# Reading a nanobody interface on a YfiR family protein

An arginine sits among phenylalanines on a helix of our target, a YfiR family protein from Myxococcaceae. It offers a binder both a charged tip to pair with and a long stem to lie against.

Target sequence: MGSQSILRFIPVLAALVLLPGEAWTEAGGPPEAEVKAEFLERFTRFIDWPQGGFKNPEAPFALCLLGRTPLEPYLARMARTRRIKDRSIQVRTLAGPGEVEGCSLVWISPEAAGSLEQVLERTAGKAILTVGDTEGLAARGAHINLKREGTRLTFDINVAQAKRSGLRFSSQLLQLGNLVGGEAPP

Starting nanobody: DVQLVESGGGLVQPGGSLRLSCAASGFTFRFYEMGWFRQAPGKEREFIGAISSGGGSTYYAVSEKGRFTISRDNSKNTLYLQMNSLRPEDTAVYYCAALLFLGGFNPERAEVVYWGQGTLVTVSS

Predicted starting complex, target first:
Amino acid sequence: MGSQSILRFIPVLAALVLLPGEAWTEAGGPPEAEVKAEFLERFTRFIDWPQGGFKNPEAPFALCLLGRTPLEPYLARMARTRRIKDRSIQVRTLAGPGEVEGCSLVWISPEAAGSLEQVLERTAGKAILTVGDTEGLAARGAHINLKREGTRLTFDINVAQAKRSGLRFSSQLLQLGNLVGGEAPP
Amino acid sequence: DVQLVESGGGLVQPGGSLRLSCAASGFTFRFYEMGWFRQAPGKEREFIGAISSGGGSTYYAVSEKGRFTISRDNSKNTLYLQMNSLRPEDTAVYYCAALLFLGGFNPERAEVVYWGQGTLVTVSS
């Protein structure tokens, strides 16, 4: 009279769980991408955006991604839990360099490094920080270029671009970075 | 989500020893420098010391005078604080923290990425 429940659980479920389509991936990308996302937030603490760089006091800090990047899941997590410049963080994936003018910060992925000249044209003189991790990006006119030295991240800062932008870089940040892109006389 | 959970706090007599642990989850522990802080009742949170991401270098605030040892086990995602020769003025809530250093050389300006929940240490007779 009580023999109906045991046979249903054992043979069916165990045999069908091995399909390849249920493979689970870990959240987030490579560990270095996690640290690079933290560097982006830290840079904002040493750089001032003018109030005219935002539409209103409630406007978000627009953190824009140009090209695919392993930073995206870490930045999305940051946007749920933190603020930048006392503003909510809005992570935006851009369709192309034509969309950069609404951004506070543009991350230029390696796949989008070829678009740097277009980004620079559209951001010229505006309070839009340009950052990437492609070798030589700062020397080509981006504000900041992350790079690895041993087990630590370091960064290059384009001095001429920093002076031309509507952004104010602290002397503390300039002392920590490797300064490039100067228009030094011979 | 990110969690840093301290354990091992409690009541200990003056001159005693205590070992705190901090279990980390939700981030890639081995890439972060880690630190310990404490906050005594009515005081500001105080930096104790830090350890490099690989565990090869440590830095301590001068006030500790060699009584505390920081270590980490990256295979277990765990940070440790060994405290010896405890005094009543060591009574505080102890916090572990994940750190990031731009430029990597001023540990007393530790910039905290993630805070732990804290564990109470009471040193009393």

All structures and binding effects here are computed estimates that experiments would have to confirm. Residues are numbered sequentially along each chain, not by an antibody scheme.

That arginine is Arg42. In the starting design, the binder's CDR3 loop meets it with Leu100 and Leu102, a salt bridge from Glu111 and a backbone hydrogen bond from Val112. From CDR1, Thr28 and Tyr32 hydrogen-bond to target Glu34. Each step makes substitutions in the current lead, the best binder so far, and is compared with it.

## Step 1: Leu100Val and Glu111Gln

Leu100Val with Glu111Gln is predicted to leave the binder holding the target less tightly. Leu100 rests against target Glu38, Phe39 and Arg42, while Glu111 pairs with that arginine. Valine is shorter and glutamine uncharged, so either could be responsible, but the variant has no reliable pose to inspect. The starting design remains the current lead.

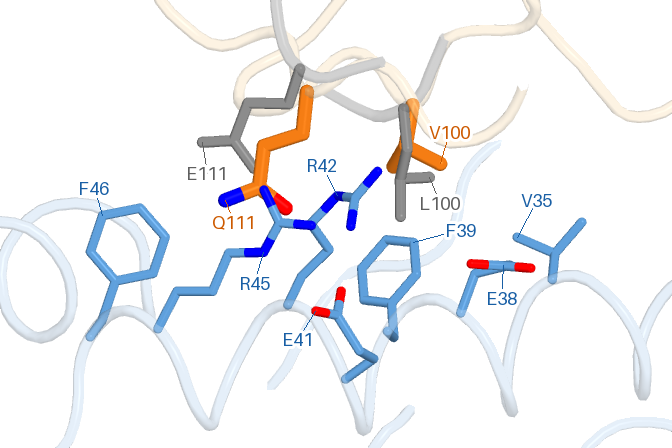
Leu100Val and Glu111Gln overlaid on the earlier pose, with old side chains gray, new ones orange and target residues, including Glu38, Phe39 and Arg42, blue. Throughout, dashed lines are the polar contacts of just the one model drawn; a bond that most other predictions lack is treated as absent in the text.

## Step 2: Leu100Ser and Tyr114Arg

Predicted binding after Leu100Ser and Tyr114Arg deteriorates. The variant cannot be placed with confidence. Small, polar serine probably gives up leucine's packing, and Tyr114, which hydrogen-bonds to target Arg77, becomes a residue likely to repel that partner. Neither substitution is kept.

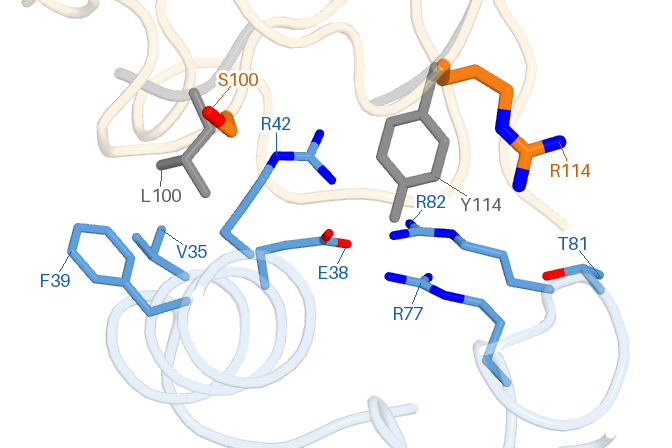
Leu100Ser and Tyr114Arg overlaid on the earlier pose, near target Phe39, Arg42 and Arg77.

## Step 3: Glu33Asp and Leu100Ile

As for Glu33Asp with Leu100Ile, the binder ends up binding far better in the prediction. Glu33 has no steady partner, whereas the shorter Asp33 forms a salt bridge with target Arg152, and binder Phe105 now leans on the same arginine. Ile100 keeps target Glu38 and Phe39 but leaves Arg42, and CDR1 loses some packing on target Pro31 and Val35.

Engaging Arg152 is a plausible explanation, although isoleucine's branching may also fit better. Both substitutions are carried forward in the current lead.

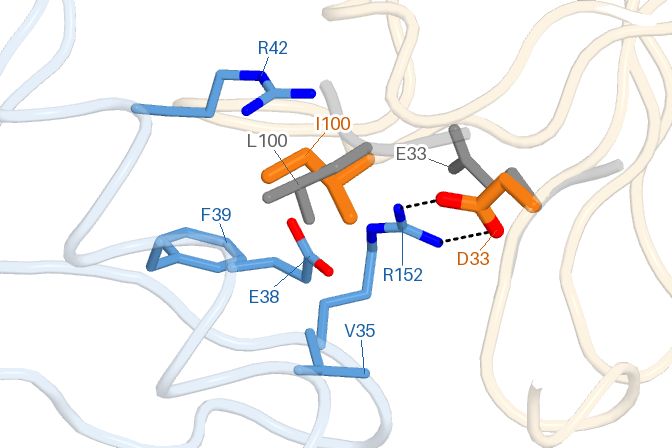
Glu33Asp and Leu100Ile with target Glu38, Phe39, Arg42 and Arg152.

## Step 4: Phe105Ile and Glu111Gln

Phe105Ile with Glu111Gln is expected to loosen the binder's hold greatly. No dependable pose emerges, so we reason from the old contacts. The pair removes an aromatic ring from target Arg152 and a negative charge from target Arg42, possibly weakening both attachments at once. The current lead stands.

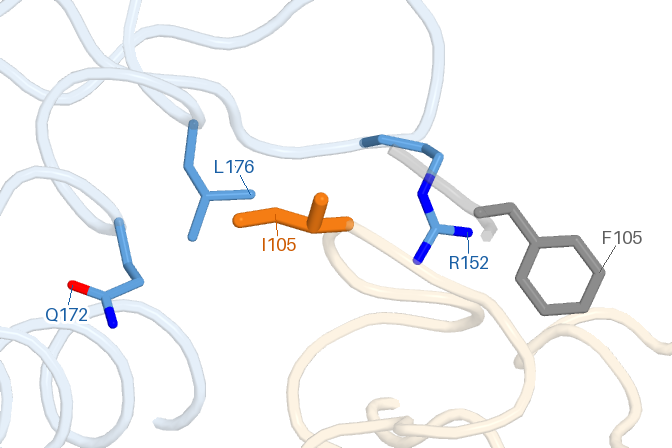
Phe105Ile overlaid on the earlier pose, near target Arg152, Gln172 and Leu176.

## Step 5: Phe31Val and Glu111Ser

Computed binding after Phe31Val and Glu111Ser deteriorates sharply, and the pair is dropped. Binder Phe31 lies against target Pro31, which valine may struggle to cover, and serine cannot replace the salt bridge to target Arg42. As in steps 1 and 4, losing the charge of Glu111 accompanies an uncertain pose, though always alongside a second change.

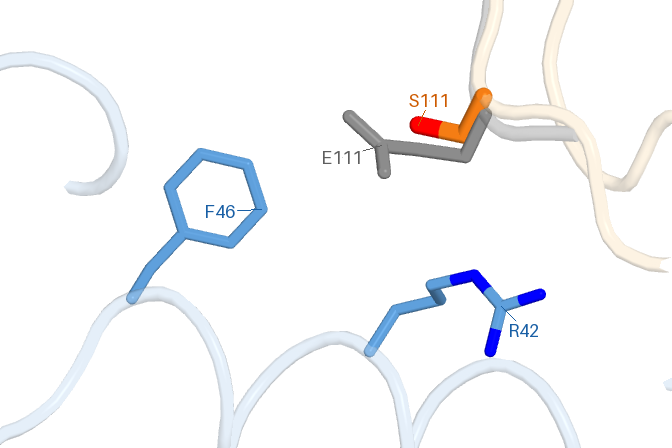
Glu111Ser overlaid on the earlier pose, beside target Arg42 and Phe46.

## Step 6: Gly104Trp and Tyr114Ile

With Gly104Trp and Tyr114Ile, the modelled binder ends up binding worse. Glycine has no steady contact, while tryptophan reaches target Val35 and Phe39 in a different pose. Isoleucine loses tyrosine's faint contact with target Glu38 and Arg82. The bulky ring may be competing for surface that CDR3 already uses, so its new contacts need not be a net gain. Neither change is kept.

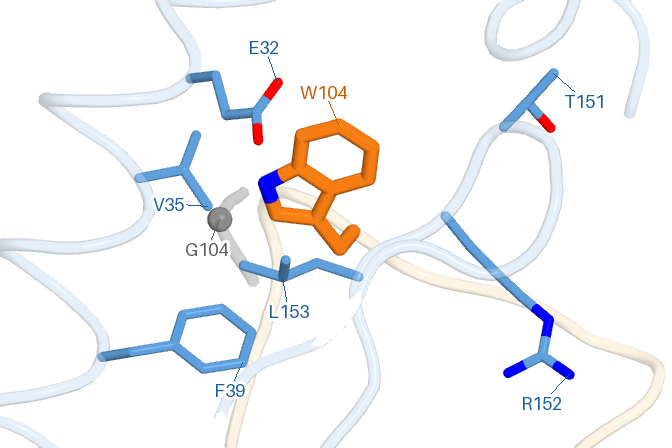
Gly104Trp near target Val35 and Phe39, with the old binder overlaid on the new pose.

## Step 7: Phe105Asn and Arg109Gly

Phe105Asn with Arg109Gly is predicted to leave binding about as tight as before. The packing of Phe105 on target Arg152 and of Arg109 on target Leu176 fades to glancing contact. The pose shifts, however, and binder framework residues Phe37 and Arg45 meet target Phe9, with Phe37 also reaching Ile6. These gains may offset the losses. The current lead is unchanged.

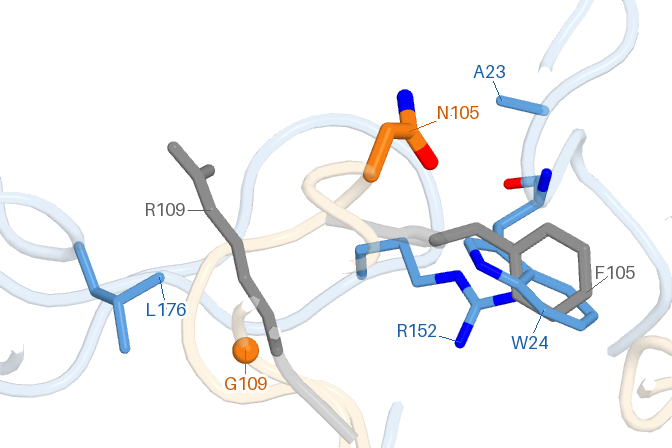
Phe105Asn and Arg109Gly near target Trp24, Arg152 and Leu176, with the old binder overlaid on the new pose.

## Step 8: Phe31Pro and Asp33Asn

Modelled binding after Phe31Pro and Asp33Asn falls steeply. The binder's new proline still meets target Pro31 and adds Val35, but the pose shifts and binder Thr28 loses its backbone hydrogen bond to target Glu34. Asparagine, similar to aspartate in size but neutral, lets go of target Arg152. Lost charge and a constrained backbone could both contribute, and the pair is set aside.

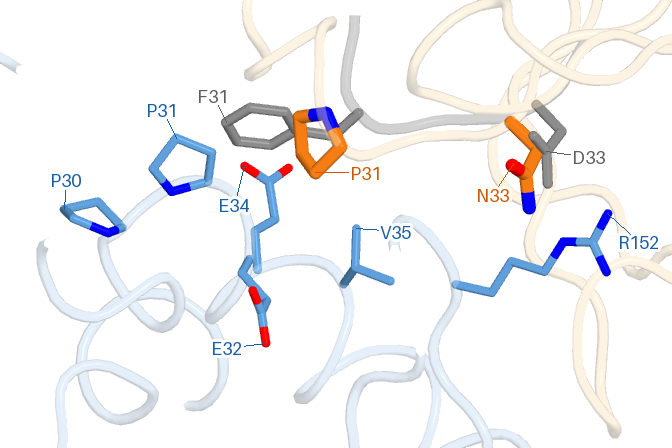
Phe31Pro and Asp33Asn with target Pro31, Glu34, Val35 and Arg152.

## Step 9: Thr28Ser and Ile100Val

As for Thr28Ser with Ile100Val, the binder is computed to bind worse. Serine preserves both of threonine's hydrogen bonds to target Glu34. Valine, one carbon smaller than isoleucine, keeps target Phe39 but loses Glu38, while binder Tyr32 gains contact with target Val35. Thinner packing at position 100 seems the likelier cause. We keep the current lead.

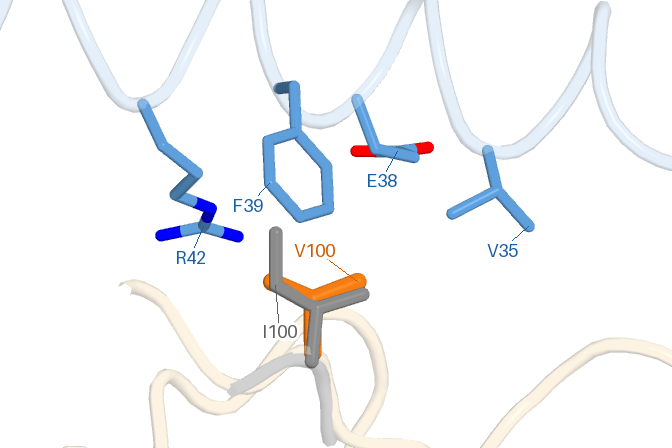
Ile100Val with target Val35, Glu38, Phe39 and Arg42.

## Step 10: Thr28Tyr and Asp33Tyr

Thr28Tyr with Asp33Tyr is expected to leave the binder attached far less tightly. Two compact polar residues, bonded to target Glu34 and Arg152 respectively, become large rings. Crowding and the lost salt bridge are reasonable suspects, though there is no trustworthy pose to check. Both tyrosines are discarded.

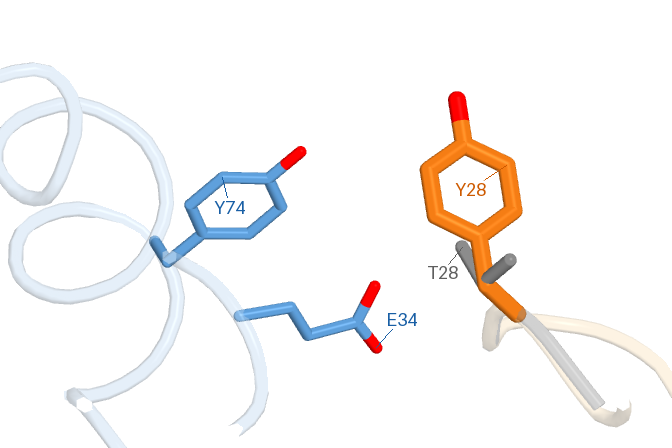
Thr28Tyr overlaid on the earlier pose, near target Glu34 and Tyr74.

## Step 11: Phe31Tyr and Ile100Val

Predicted binding after Phe31Tyr and Ile100Val deteriorates greatly. Tyrosine still covers target Pro31, and valine again loses target Glu38. In the shifted pose, binder Tyr114 gains a hydrogen bond to Glu38, but Phe105 comes off target Arg152. The drop exceeds that of step 9, hinting that the added hydroxyl is unwelcome, although its local contacts do not show why. Neither change is kept.

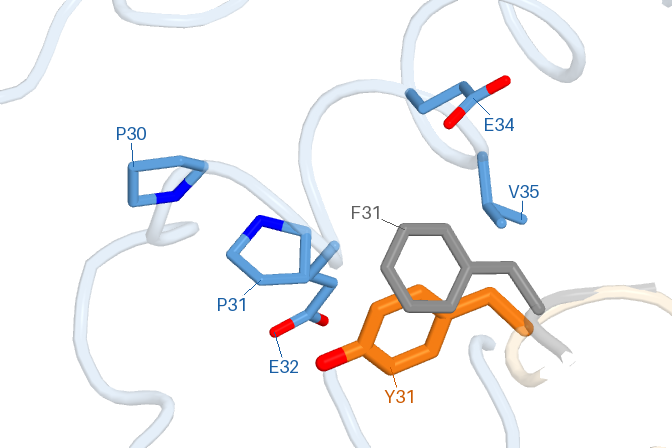
Phe31Tyr with target Pro31, Glu34 and Val35.

## Step 12: Tyr32Ile and Asp33Leu

With Tyr32Ile and Asp33Leu, the binder ends up far worse in predicted binding. Its position on the target is unresolved. Hydrocarbon side chains can supply neither the hydrogen bond to target Glu34 nor the salt bridge to target Arg152, which suggests that these charged residues need polar partners. The current lead stays.

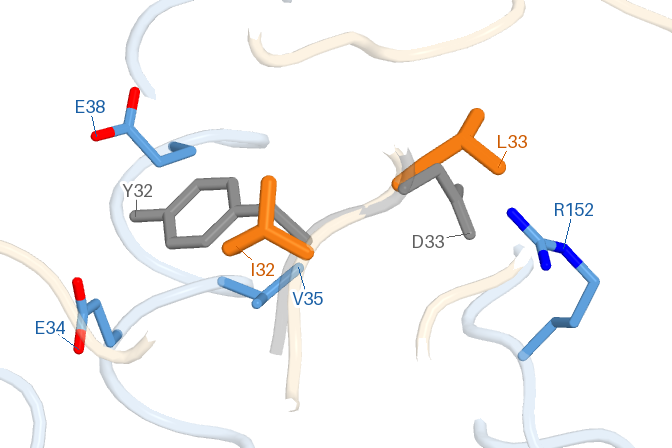
Tyr32Ile and Asp33Leu overlaid on the earlier pose, near target Glu34, Glu38 and Arg152.

## Step 13: Gly26Ser and Phe27Leu

Gly26Ser with Phe27Leu is computed to make binding much weaker. Both positions only graze the target, before and after. Yet the pose shifts, costing the backbone hydrogen bond from Thr28 to target Glu34 and the packing of Phe105 on target Arg152. The original residues may support the shape of CDR1, and they stay in place.

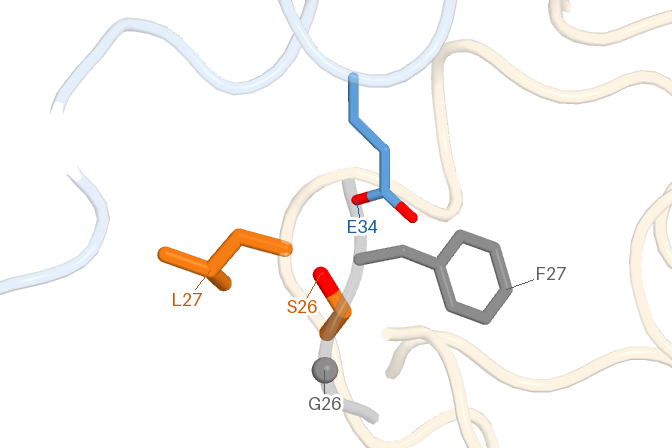
Gly26Ser and Phe27Leu near target Glu34, with the old binder overlaid on the new pose.

## Step 14: Gly55Glu and Leu102Asp

Expected binding after Gly55Glu and Leu102Asp drops sharply, with no convincing pose. Gly55 has no steady target contact, but Leu102 nestles among target Phe39, Arg42, Phe46 and Leu176. Burying a charge in this largely hydrophobic patch is probably costly even with an arginine nearby, though Glu55 may contribute too. The pair is dropped.

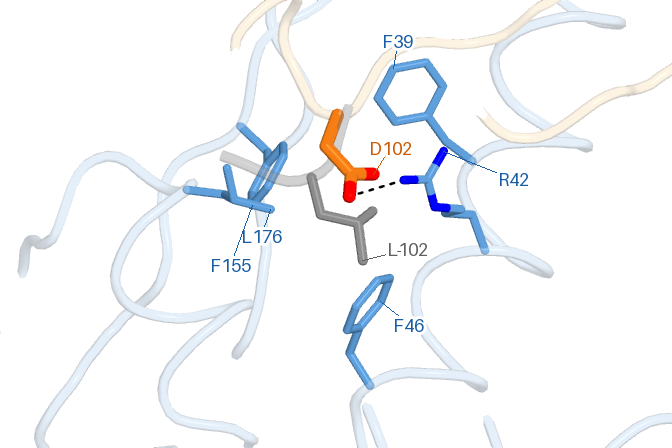
Leu102Asp with target Phe39, Arg42, Phe46, Phe155 and Leu176.

## Step 15: Ser52Glu and Arg109Gly

As for Ser52Glu with Arg109Gly, the modelled binder ends up binding better. In CDR2, Ser52 only brushes target Arg152, whereas the longer, charged glutamate forms a salt bridge with it. Gly109 gives up most of the contact with target Leu176, and the pose shifts.

Arg109Gly also appears in step 7, without a net gain, so the new salt bridge is the likelier source, though it is not tested alone. Both substitutions enter the current lead.

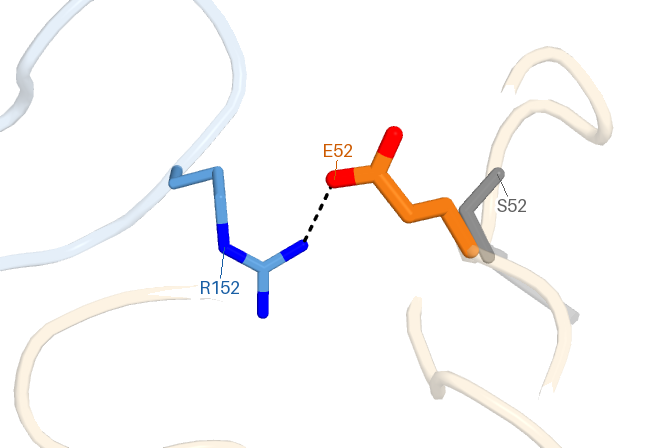
Ser52Glu beside target Arg152.

## Step 16: Leu102Ile and Gly104Ile

Leu102Ile with Gly104Ile is predicted to leave the binder holding on far less tightly. Leu102 now contacts target Phe39, Phe46, Phe155 and Leu176, while Gly104 skims target Arg152. Branching next to the backbone could spoil the first fit or restrict the loop at the glycine. Without a reliable pose we cannot say which, and neither is kept.

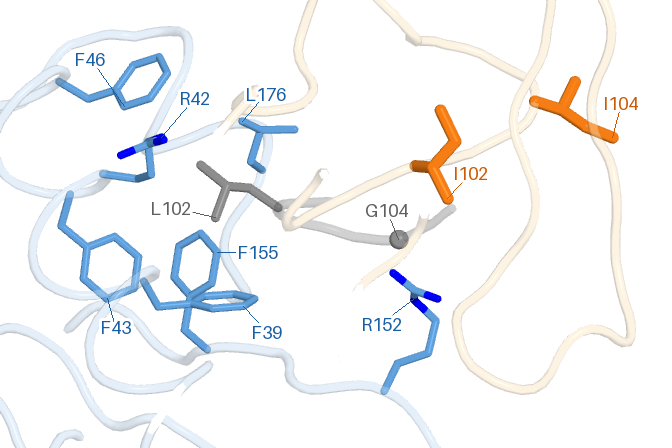
Leu102Ile and Gly104Ile overlaid on the earlier pose, near target Phe39, Phe46, Arg152 and Phe155.

## Step 17: Gly26Tyr and Val113His

Computed binding after Gly26Tyr and Val113His deteriorates greatly. In the current lead, the backbone of Gly26 hydrogen-bonds to target Arg77, and Val113 rests on target Glu38. The variant adopts a different pose, with Tyr26 lacking a steady partner and His113 against target Phe39 and Arg152. The larger side chains may not fit the earlier arrangement, and both are discarded.

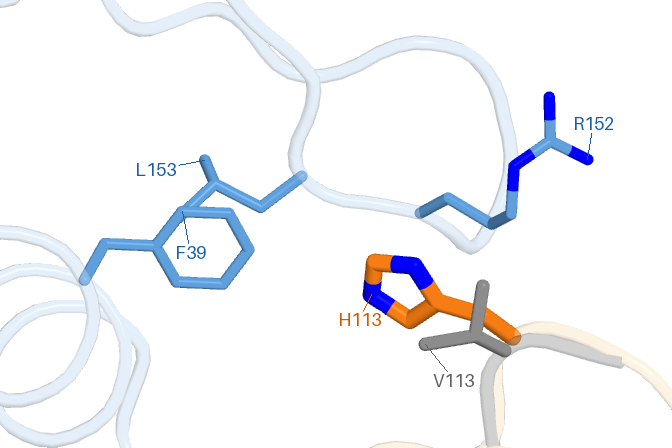
Val113His near target Phe39, Arg152 and Leu153, with the old binder overlaid on the new pose.

## What this target wants

The best design overall comes from step 15 and carries Glu33Asp, Ser52Glu, Leu100Ile and Arg109Gly. It is predicted to bind far better than the start, with a confidently modelled interface.

Final nanobody: DVQLVESGGGLVQPGGSLRLSCAASGFTFRFYDMGWFRQAPGKEREFIGAIESGGGSTYYAVSEKGRFTISRDNSKNTLYLQMNSLRPEDTAVYYCAALIFLGGFNPEGAEVVYWGQGTLVTVSS

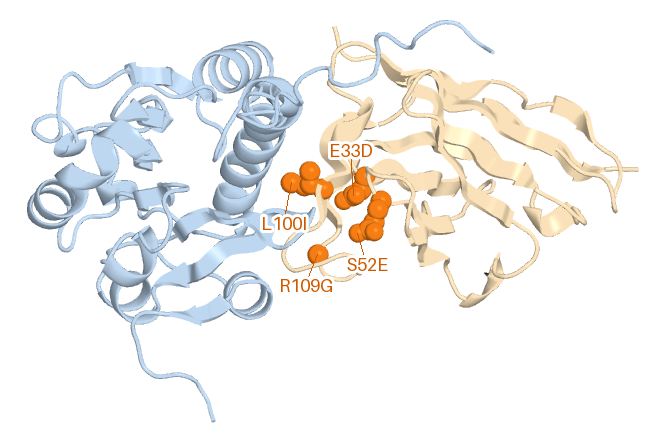
The whole final complex, with the target pale blue, the binder pale orange and side chains that differ from the start as orange spheres.

The predictions favor acidic partners for two target arginines: binder Glu111 for Arg42, and Asp33 and Glu52 for Arg152. Binder Phe105 also covers Arg152, though one shifted variant does comparably without it.

On the target's hydrophobic patch, they favor aliphatic side chains of particular shapes, with Ile100 across Glu38, Phe39 and Arg42, and Leu102 among Phe39, Phe46, Phe155 and Leu176. In CDR1, they favor hydrogen-bonding Thr28 and Tyr32 facing target Glu34, and Phe31 against target Pro31. Binder Val112 adds a backbone bond to target Arg42, while Val113 and Tyr114 meet target Glu38.

The predictions argue against neutralizing binder positions 33 or 111, shrinking 100, putting a charge at 102, adding bulk at 104 or 113, and disturbing Gly26 and Phe27. Because every substitution is tested with a partner, these preferences for individual positions remain inferences.